Biochemist: The site on this DUF7479 domain-containing protein from Thermodesulfobacteriota mixes strand backbone, greasy side chains and charges of both signs. How does a nanobody cover such a surface without stranding polar groups away from water?

The target sequence is MQRFPELIEKYAGWRCERCNEVLVPGPVRLEYLNVTFDVELPVCPKCAQTLIPEELATGKMLEVERILEDK

The starting nanobody is QVQLVESGGGLVQAGDSLTLSCAASGRTISDYYLGWFRQHPGKEREFVASIFIDGDITYYADSVKGRFTISRDDVKNMVYLQMNSLKPEDTAVYYCAARLSYIVLEYSDGKMYWGQGTQVTVSS

Backbone model:
């Protein structure tokens, strides 16, 4: 599972908009172009709403596109 | 679409134990965040316990910590809530809930799915 300590710290203390609950690090599976990633992201412990920072999403998309392009 | 059916509720005395079960169908639960919620008469549904997809990460409401245990059996497609040292204030309708913890970056999804509920009544 890939961890992002700086992202977790950046969003420390953020709350779920629906539950008003502090987000906690939780395991999430992401997929882009049939490539999957097991990552730790901020997740609401009450409703599982997941915060996916735009910079992480964009970075994963580019990572996959580079792999496919280099092959 | 996952479907959830709770069972195991009933009338018990304070201090008793009870195990709730939630049978999932339509989808396997291996990619699902799972939880239990409860609703006291005239109140909003409140969180009880949750368990993440890896099964090692669990959260509990302060009012049930040390007394309740959530677990999952992905092979049997079941979710459980072991309730020990029950108190009259635990009387409620208990709901099983699921949310997909698998996200496809091209598009979003993620509705919370609910069971019909099972009544637990704890008499003093």
């Amino acid at each position: 599972m890939q961890r992002f300590p700086e992202l977790i710290e950046k969003y420390a203390g953020w709350r779920c908009e629906r539950c008003n609950e502090v987000l906690v690090p939780g395991p999430v599976r992401l997929e882009y172009l049939n490539v999957t990633f097991d990552v730790e992201l901020p997740v609401c412990p009450k409703c599982a709403q997941t915060l996916i920072p735009e910079e992480l999403a964009t970075g994963k998309m580019l990572e996959v596109e580079r792999i496919l392009e280099d092959k | 679409q996952v479907q959830l059916v709770e069972s195991g509720g009933g009338l018990v005395q304070a201090g008793d134990s009870l195990t709730l079960s939630c049978a999932a169908s339509g989808r396997t639960i291996s990619d699902y965040y799972l939880g239990w919620f409860r609703q006291h008469p005239g109140k909003e549904r409140e969180f009880v316990a949750s368990i993440f997809i890896d099964g090692d990460i669990t959260y509990y409401a302060d009012s049930v910590k040390g007394r309740f245990t959530i677990s999952r059996d992905d092979v049997k497609n079941m979710v459980y809530l072991q309730m020990n040292s029950l108190k009259p204030e635990d009387t409620a309708v208990y709901y099983c809930a699921a949310r997909l913890s698998y996200i496809v970056l091209e598009y979003s999804d993620g509705k919370m799915y609910w069971g019909q509920g099972t009544q637990v009544t704890v008499s003093s």

Structural biologist: It begins with CDR3 paired along a target strand, while CDR1 and CDR2 meet a neighbouring loop and strands. All structures and binding effects here are predictions, with no binder made or tested. Numbering is sequential along each chain, not an antibody scheme.

Biochemist: What does the mutation Y33→L do in the binder's CDR1?

Structural biologist: Predicted binding is reduced, so the starting design remains the baseline. Tyrosine packs against the target's P45–A48 loop and hydrogen-bonds to the P45 backbone. Leucine has neither ring nor hydroxyl, which may be why this candidate has no reliable pose.

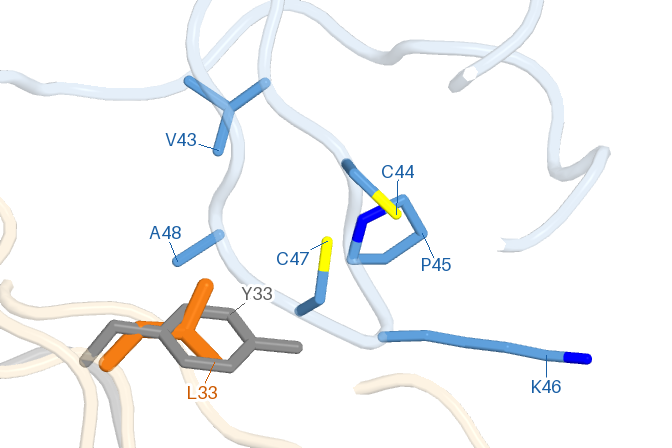
Y33→L beside target residues V43–A48, with the old side chain gray, the new one orange and the target blue. These views use one predicted model apiece and draw its polar contacts as dashes; the text counts only contacts that most of the models share.

Biochemist: And S101→L, in CDR3?

Structural biologist: Predicted binding is improved, and this becomes the baseline. Both residues make the same backbone hydrogen bond with target R29, so the contacts leave the gain unexplained. Leucine may bury more nonpolar surface.

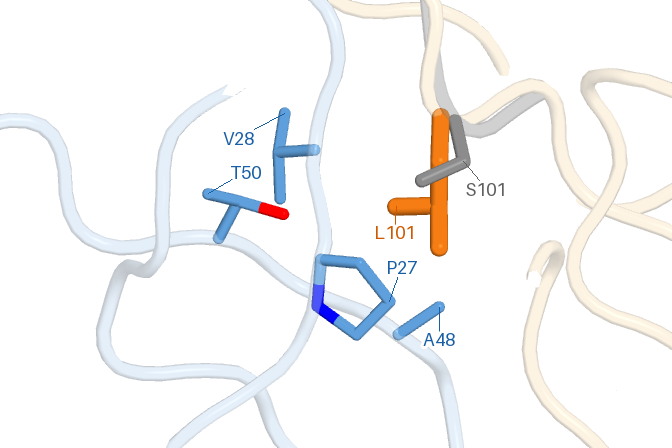
S101→L with target P27, V28, A48 and T50.

Biochemist: What about V104→R, in the same loop?

Structural biologist: Predicted binding is greatly improved, and the mutation stays. Valine only rests against target E31, whereas arginine also forms a salt bridge with it, the likely source of the gain. Binder L105 picks up target L30, though binder Y102 and E106 lose hydrogen bonds to target E31 and L33, respectively.

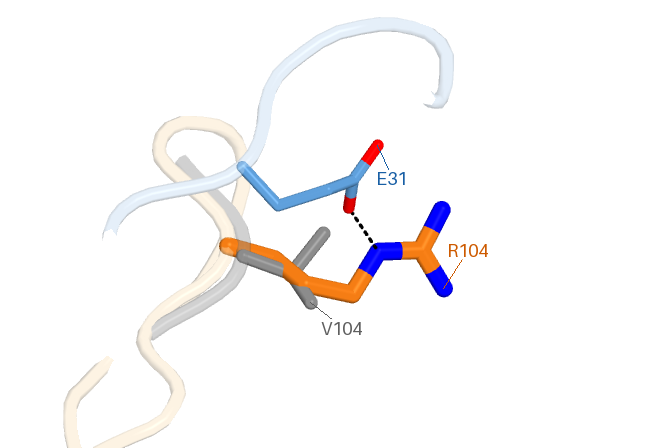
V104→R with target E31.

Biochemist: How does Y102→F fare?

Structural biologist: It gives reduced predicted binding and is dropped. Either CDR3 ring lies against target R29, E31 and T36, so contacts do not show why. The hydroxyl may simply suit these polar surroundings.

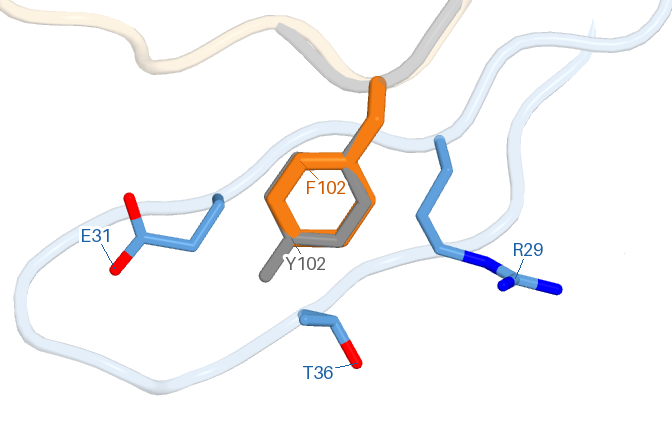
Y102→F with target R29, E31 and T36.

Biochemist: And L105→F, further along CDR3?

Structural biologist: Predicted binding is sharply reduced, so leucine stays. Both side chains meet target L30, Y32, I52, A57 and M61 and keep the backbone bond to E31, and binder Y102 even regains its hydrogen bond. Lost contacts cannot explain this; perhaps the rigid ring fits the hydrophobic patch poorly.

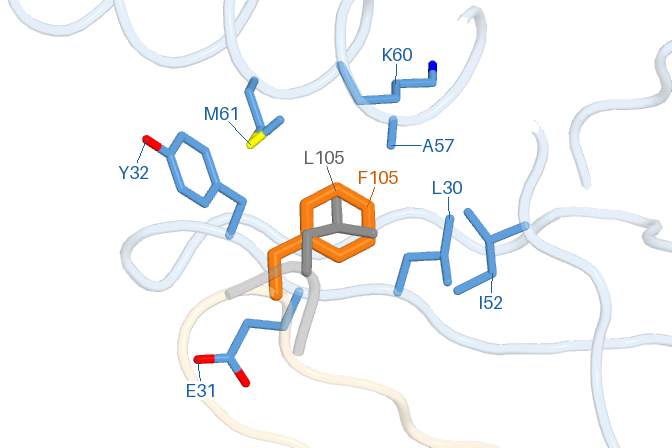
L105→F among target L30, E31, Y32, I52, A57, K60 and M61.

Biochemist: What happens with I53→Y/Y59→W in CDR2?

Structural biologist: Predicted binding is reduced, and neither is kept. Tyrosine 53 retains isoleucine's contact with target P27 and adds packing and a backbone hydrogen bond at V28. Tryptophan 59 covers target V24 and P45 as tyrosine did. The added contacts bring no net gain, and neither mutation can be singled out.

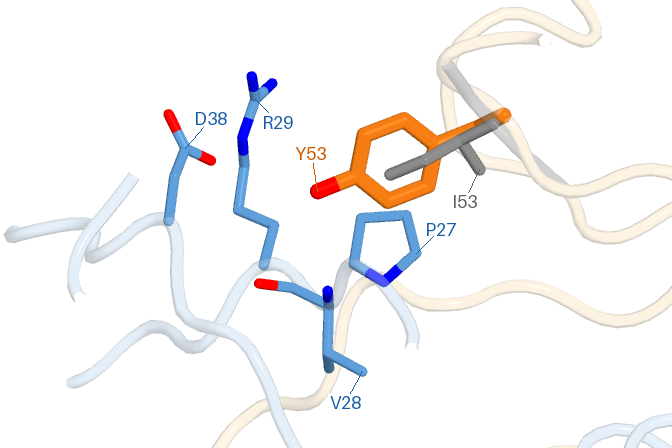
I53→Y with target P27, V28, R29 and D38.

Biochemist: And L101→I/E106→Y in CDR3?

Structural biologist: Predicted binding is strongly reduced, and the baseline stands. There, L101 pairs with the backbone of target R29, while E106 leans on target Y32 near the like-charged E31. Tyrosine would remove that repulsion, yet no dependable pose emerges. Either altered branching or added bulk could be responsible.

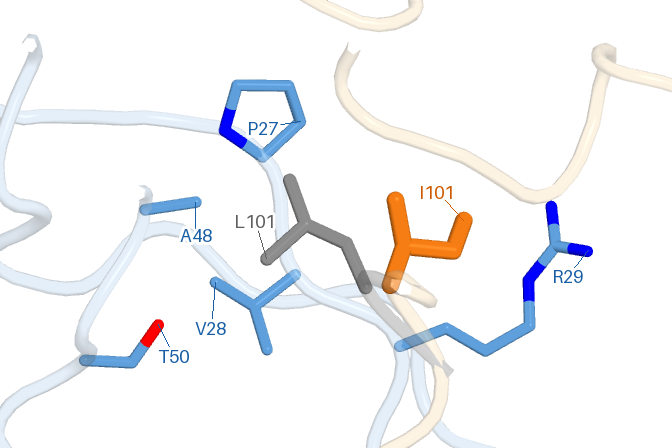
L101→I with target P27, V28, R29, A48 and T50.

Biochemist: What does S50→Y do in CDR2?

Structural biologist: Predicted binding is much reduced, so serine stays. It hydrogen-bonds to the backbone of target P45, whereas the tyrosine candidate cannot be placed with confidence. A large ring probably lacks room so close to the target's loop.

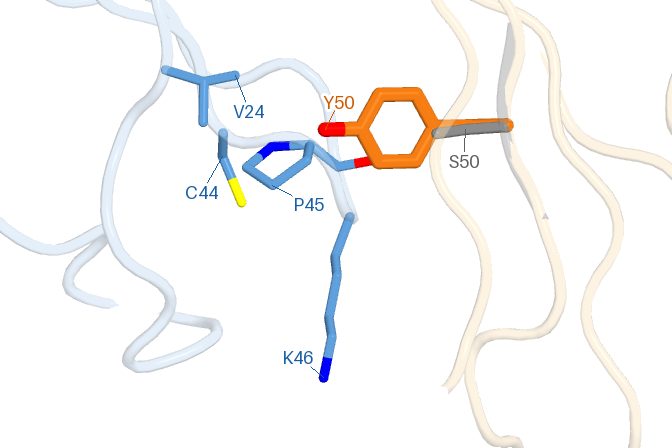
S50→Y laid onto the earlier design's pose, with target V24, C44, P45 and K46.

Biochemist: How about I53→M/S108→R?

Structural biologist: With this pair, predicted binding is improved, giving a new baseline. Flexible methionine extends the CDR2 contact from target P27 to V28. In CDR3, arginine replaces a serine with no lasting contact and forms a salt bridge with E54 on a target helix. Either or both could help.

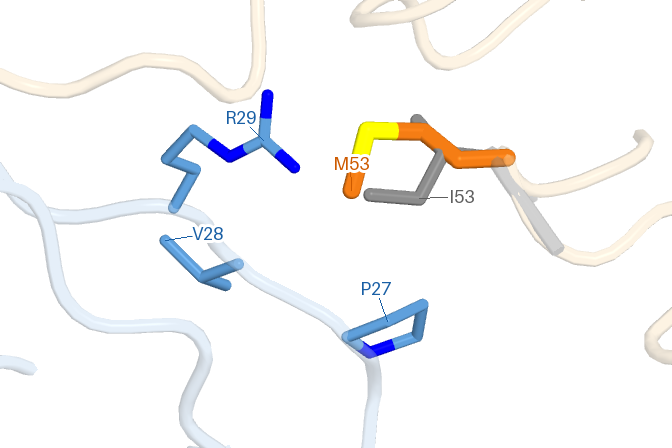
I53→M with target P27, V28 and R29.

Biochemist: And the binder mutations D54→E/Y102→H/R104→K?

Structural biologist: Predicted binding is reduced, and all are discarded. Glutamate loses aspartate's contact with target P27, and binder M53 slips off V28. Histidine gains a hydrogen bond to target E31 but leaves T36. Lysine still touches E31 without the salt bridge, suggesting that charge alone may not replace arginine's geometry, though the effects are not separated.

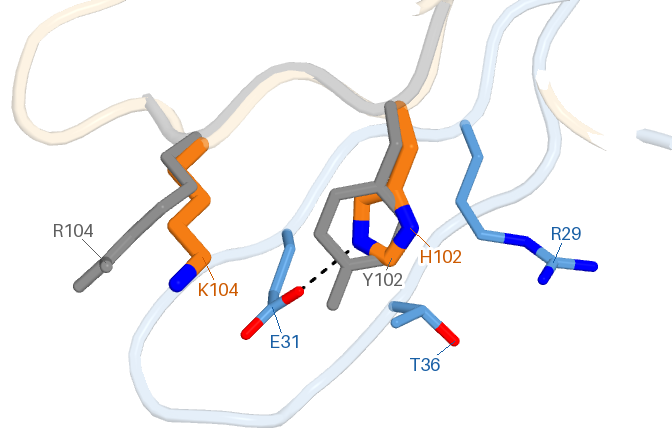
Y102→H/R104→K with target R29, E31 and T36.

Biochemist: What comes of S50→D/I103→V/E106→M?

Structural biologist: Predicted binding is greatly reduced, with no trustworthy pose, and the baseline holds. Aspartate could put a charge against the target P45 backbone that serine bonds to. Valine shortens a side chain packed on target V28, T50 and I52, and methionine replaces the glutamate on target Y32. Any of these might contribute.

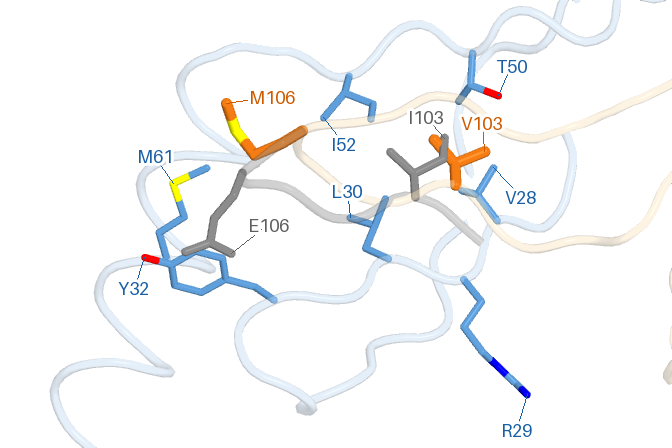
I103→V/E106→M with target V28, R29, L30, Y32, T50, I52 and M61.

Biochemist: And D31→N in CDR1?

Structural biologist: Predicted binding is essentially unchanged, so the baseline keeps aspartate. Its salt bridge with target R29 gives way to a glancing touch from asparagine. That bridge seems worth little, perhaps because water competes for both charges.

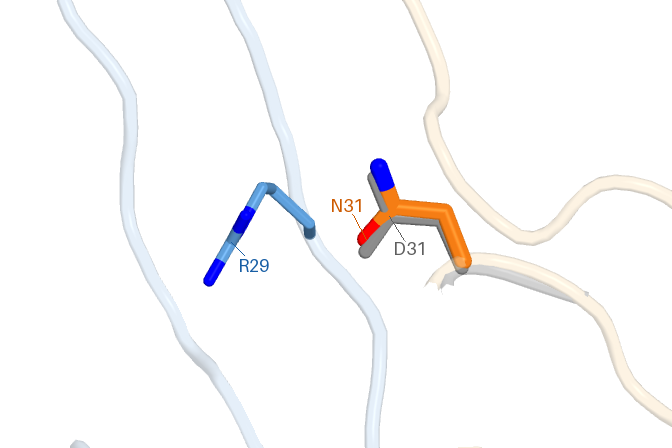
D31→N with target R29.

Biochemist: What about F52→L/R99→G?

Structural biologist: Predicted binding is severely reduced, and both are rejected. In CDR2, F52 covers target P27, V43 and P45; in CDR3, R99 hydrogen-bonds to the target's C47 backbone and packs on A48. The smaller residues yield no convincing pose, plausibly because they leave this region underfilled.

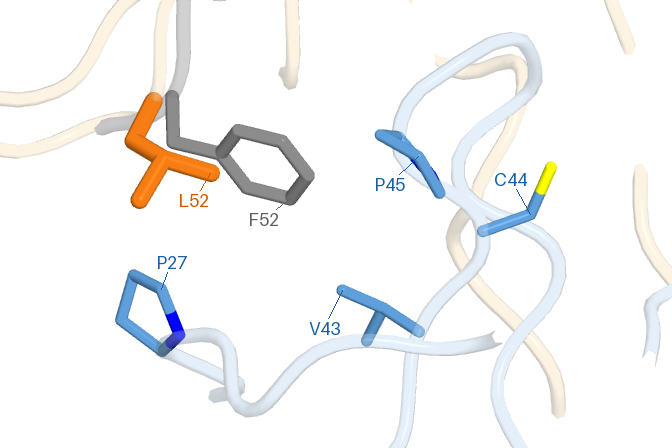
F52→L laid onto the earlier design's pose, with target P27, V43, C44 and P45.

Biochemist: And S50→Y/F52→R/L105→F?

Structural biologist: Predicted binding is heavily reduced, the pose is uncertain, and nothing carries forward. The mutations replace the serine bonded to target P45, the ring over P27 and V43, and the leucine in the hydrophobic patch. S50→Y and L105→F each do harm alone, so arginine's own effect is unknown.

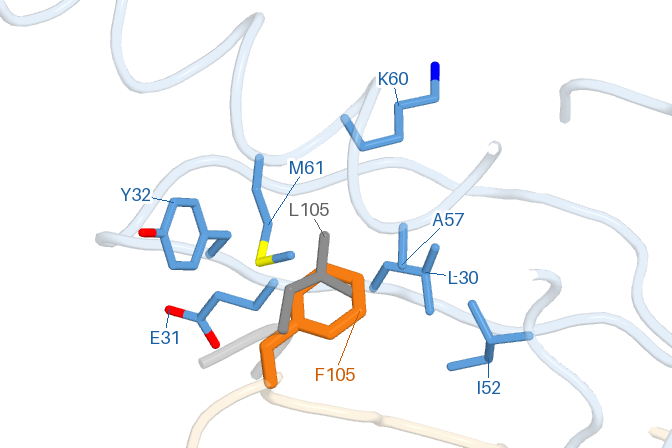
L105→F with target L30, E31, Y32, I52, A57, K60 and M61.

Biochemist: How does R99→G/Y102→R do?

Structural biologist: Predicted binding is far reduced, so the baseline stays. Glycine loses the bond to target C47 and only grazes A48. Arginine 102 forms a salt bridge with target E31 but sits against positive R29 and leaves T36. Binder Y33 and S50 also lose their hydrogen bonds to the target loop, and new packing nearby apparently fails to compensate.

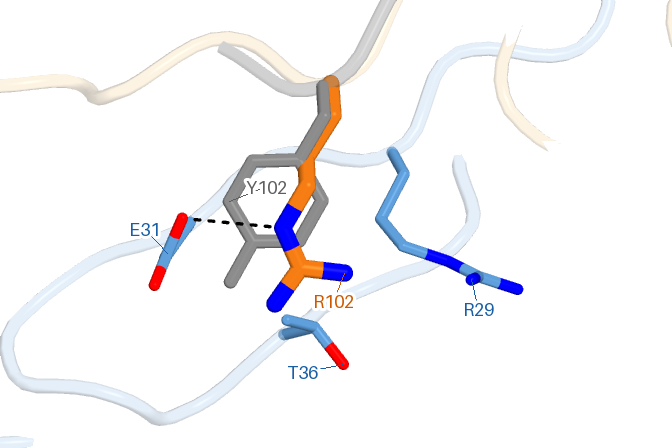
Y102→R with target R29, E31 and T36.

Biochemist: And D31→N/I57→S/G110→T?

Structural biologist: Predicted binding is improved, and all three are kept. Asparagine again gives up the bridge to target R29. Serine in CDR2 loses isoleucine's faint touch on target P27, and position 110 in CDR3 makes no steady contact either way. Since D31→N alone is neutral, the others probably matter, but contacts do not reveal how.

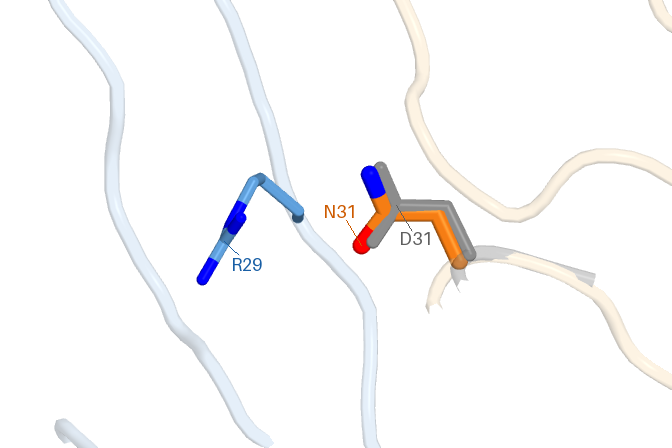
D31→N with target R29.

Biochemist: Which candidate is best overall?

Structural biologist: That last one, carrying D31→N/I53→M/I57→S/S101→L/V104→R/S108→R/G110→T. Its predicted binding is greatly improved over the start, with a confidently modelled interface.

Its sequence is QVQLVESGGGLVQAGDSLTLSCAASGRTISNYYLGWFRQHPGKEREFVASIFMDGDSTYYADSVKGRFTISRDDVKNMVYLQMNSLKPEDTAVYYCAARLLYIRLEYRDTKMYWGQGTQVTVSS

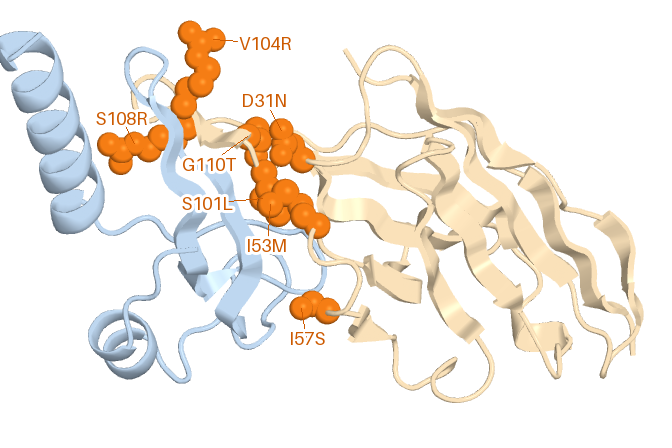
The final complex, with the target pale blue, the binder pale orange and side chains that differ from the start as orange spheres.

Biochemist: So what does this target want from a binder?

Structural biologist: The predictions favor a CDR3 whose backbone pairs with target R29 and E31, with leucine at binder positions 101 and 105, tyrosine at 102 and arginine at 104 facing E31. They also favor keeping binder Y33 and a small, polar S50 against the target's P45–A48 loop. Binder F52, R99 and I103, and the beneficial M53 and R108 pair, look worth retaining, though they only change alongside other mutations.

The predictions disfavor large rings at binder positions 50 and 105, leucine at 33 and phenylalanine at 102. The salt bridge from binder position 31 appears dispensable, and extra contacts alone do not guarantee better predicted binding.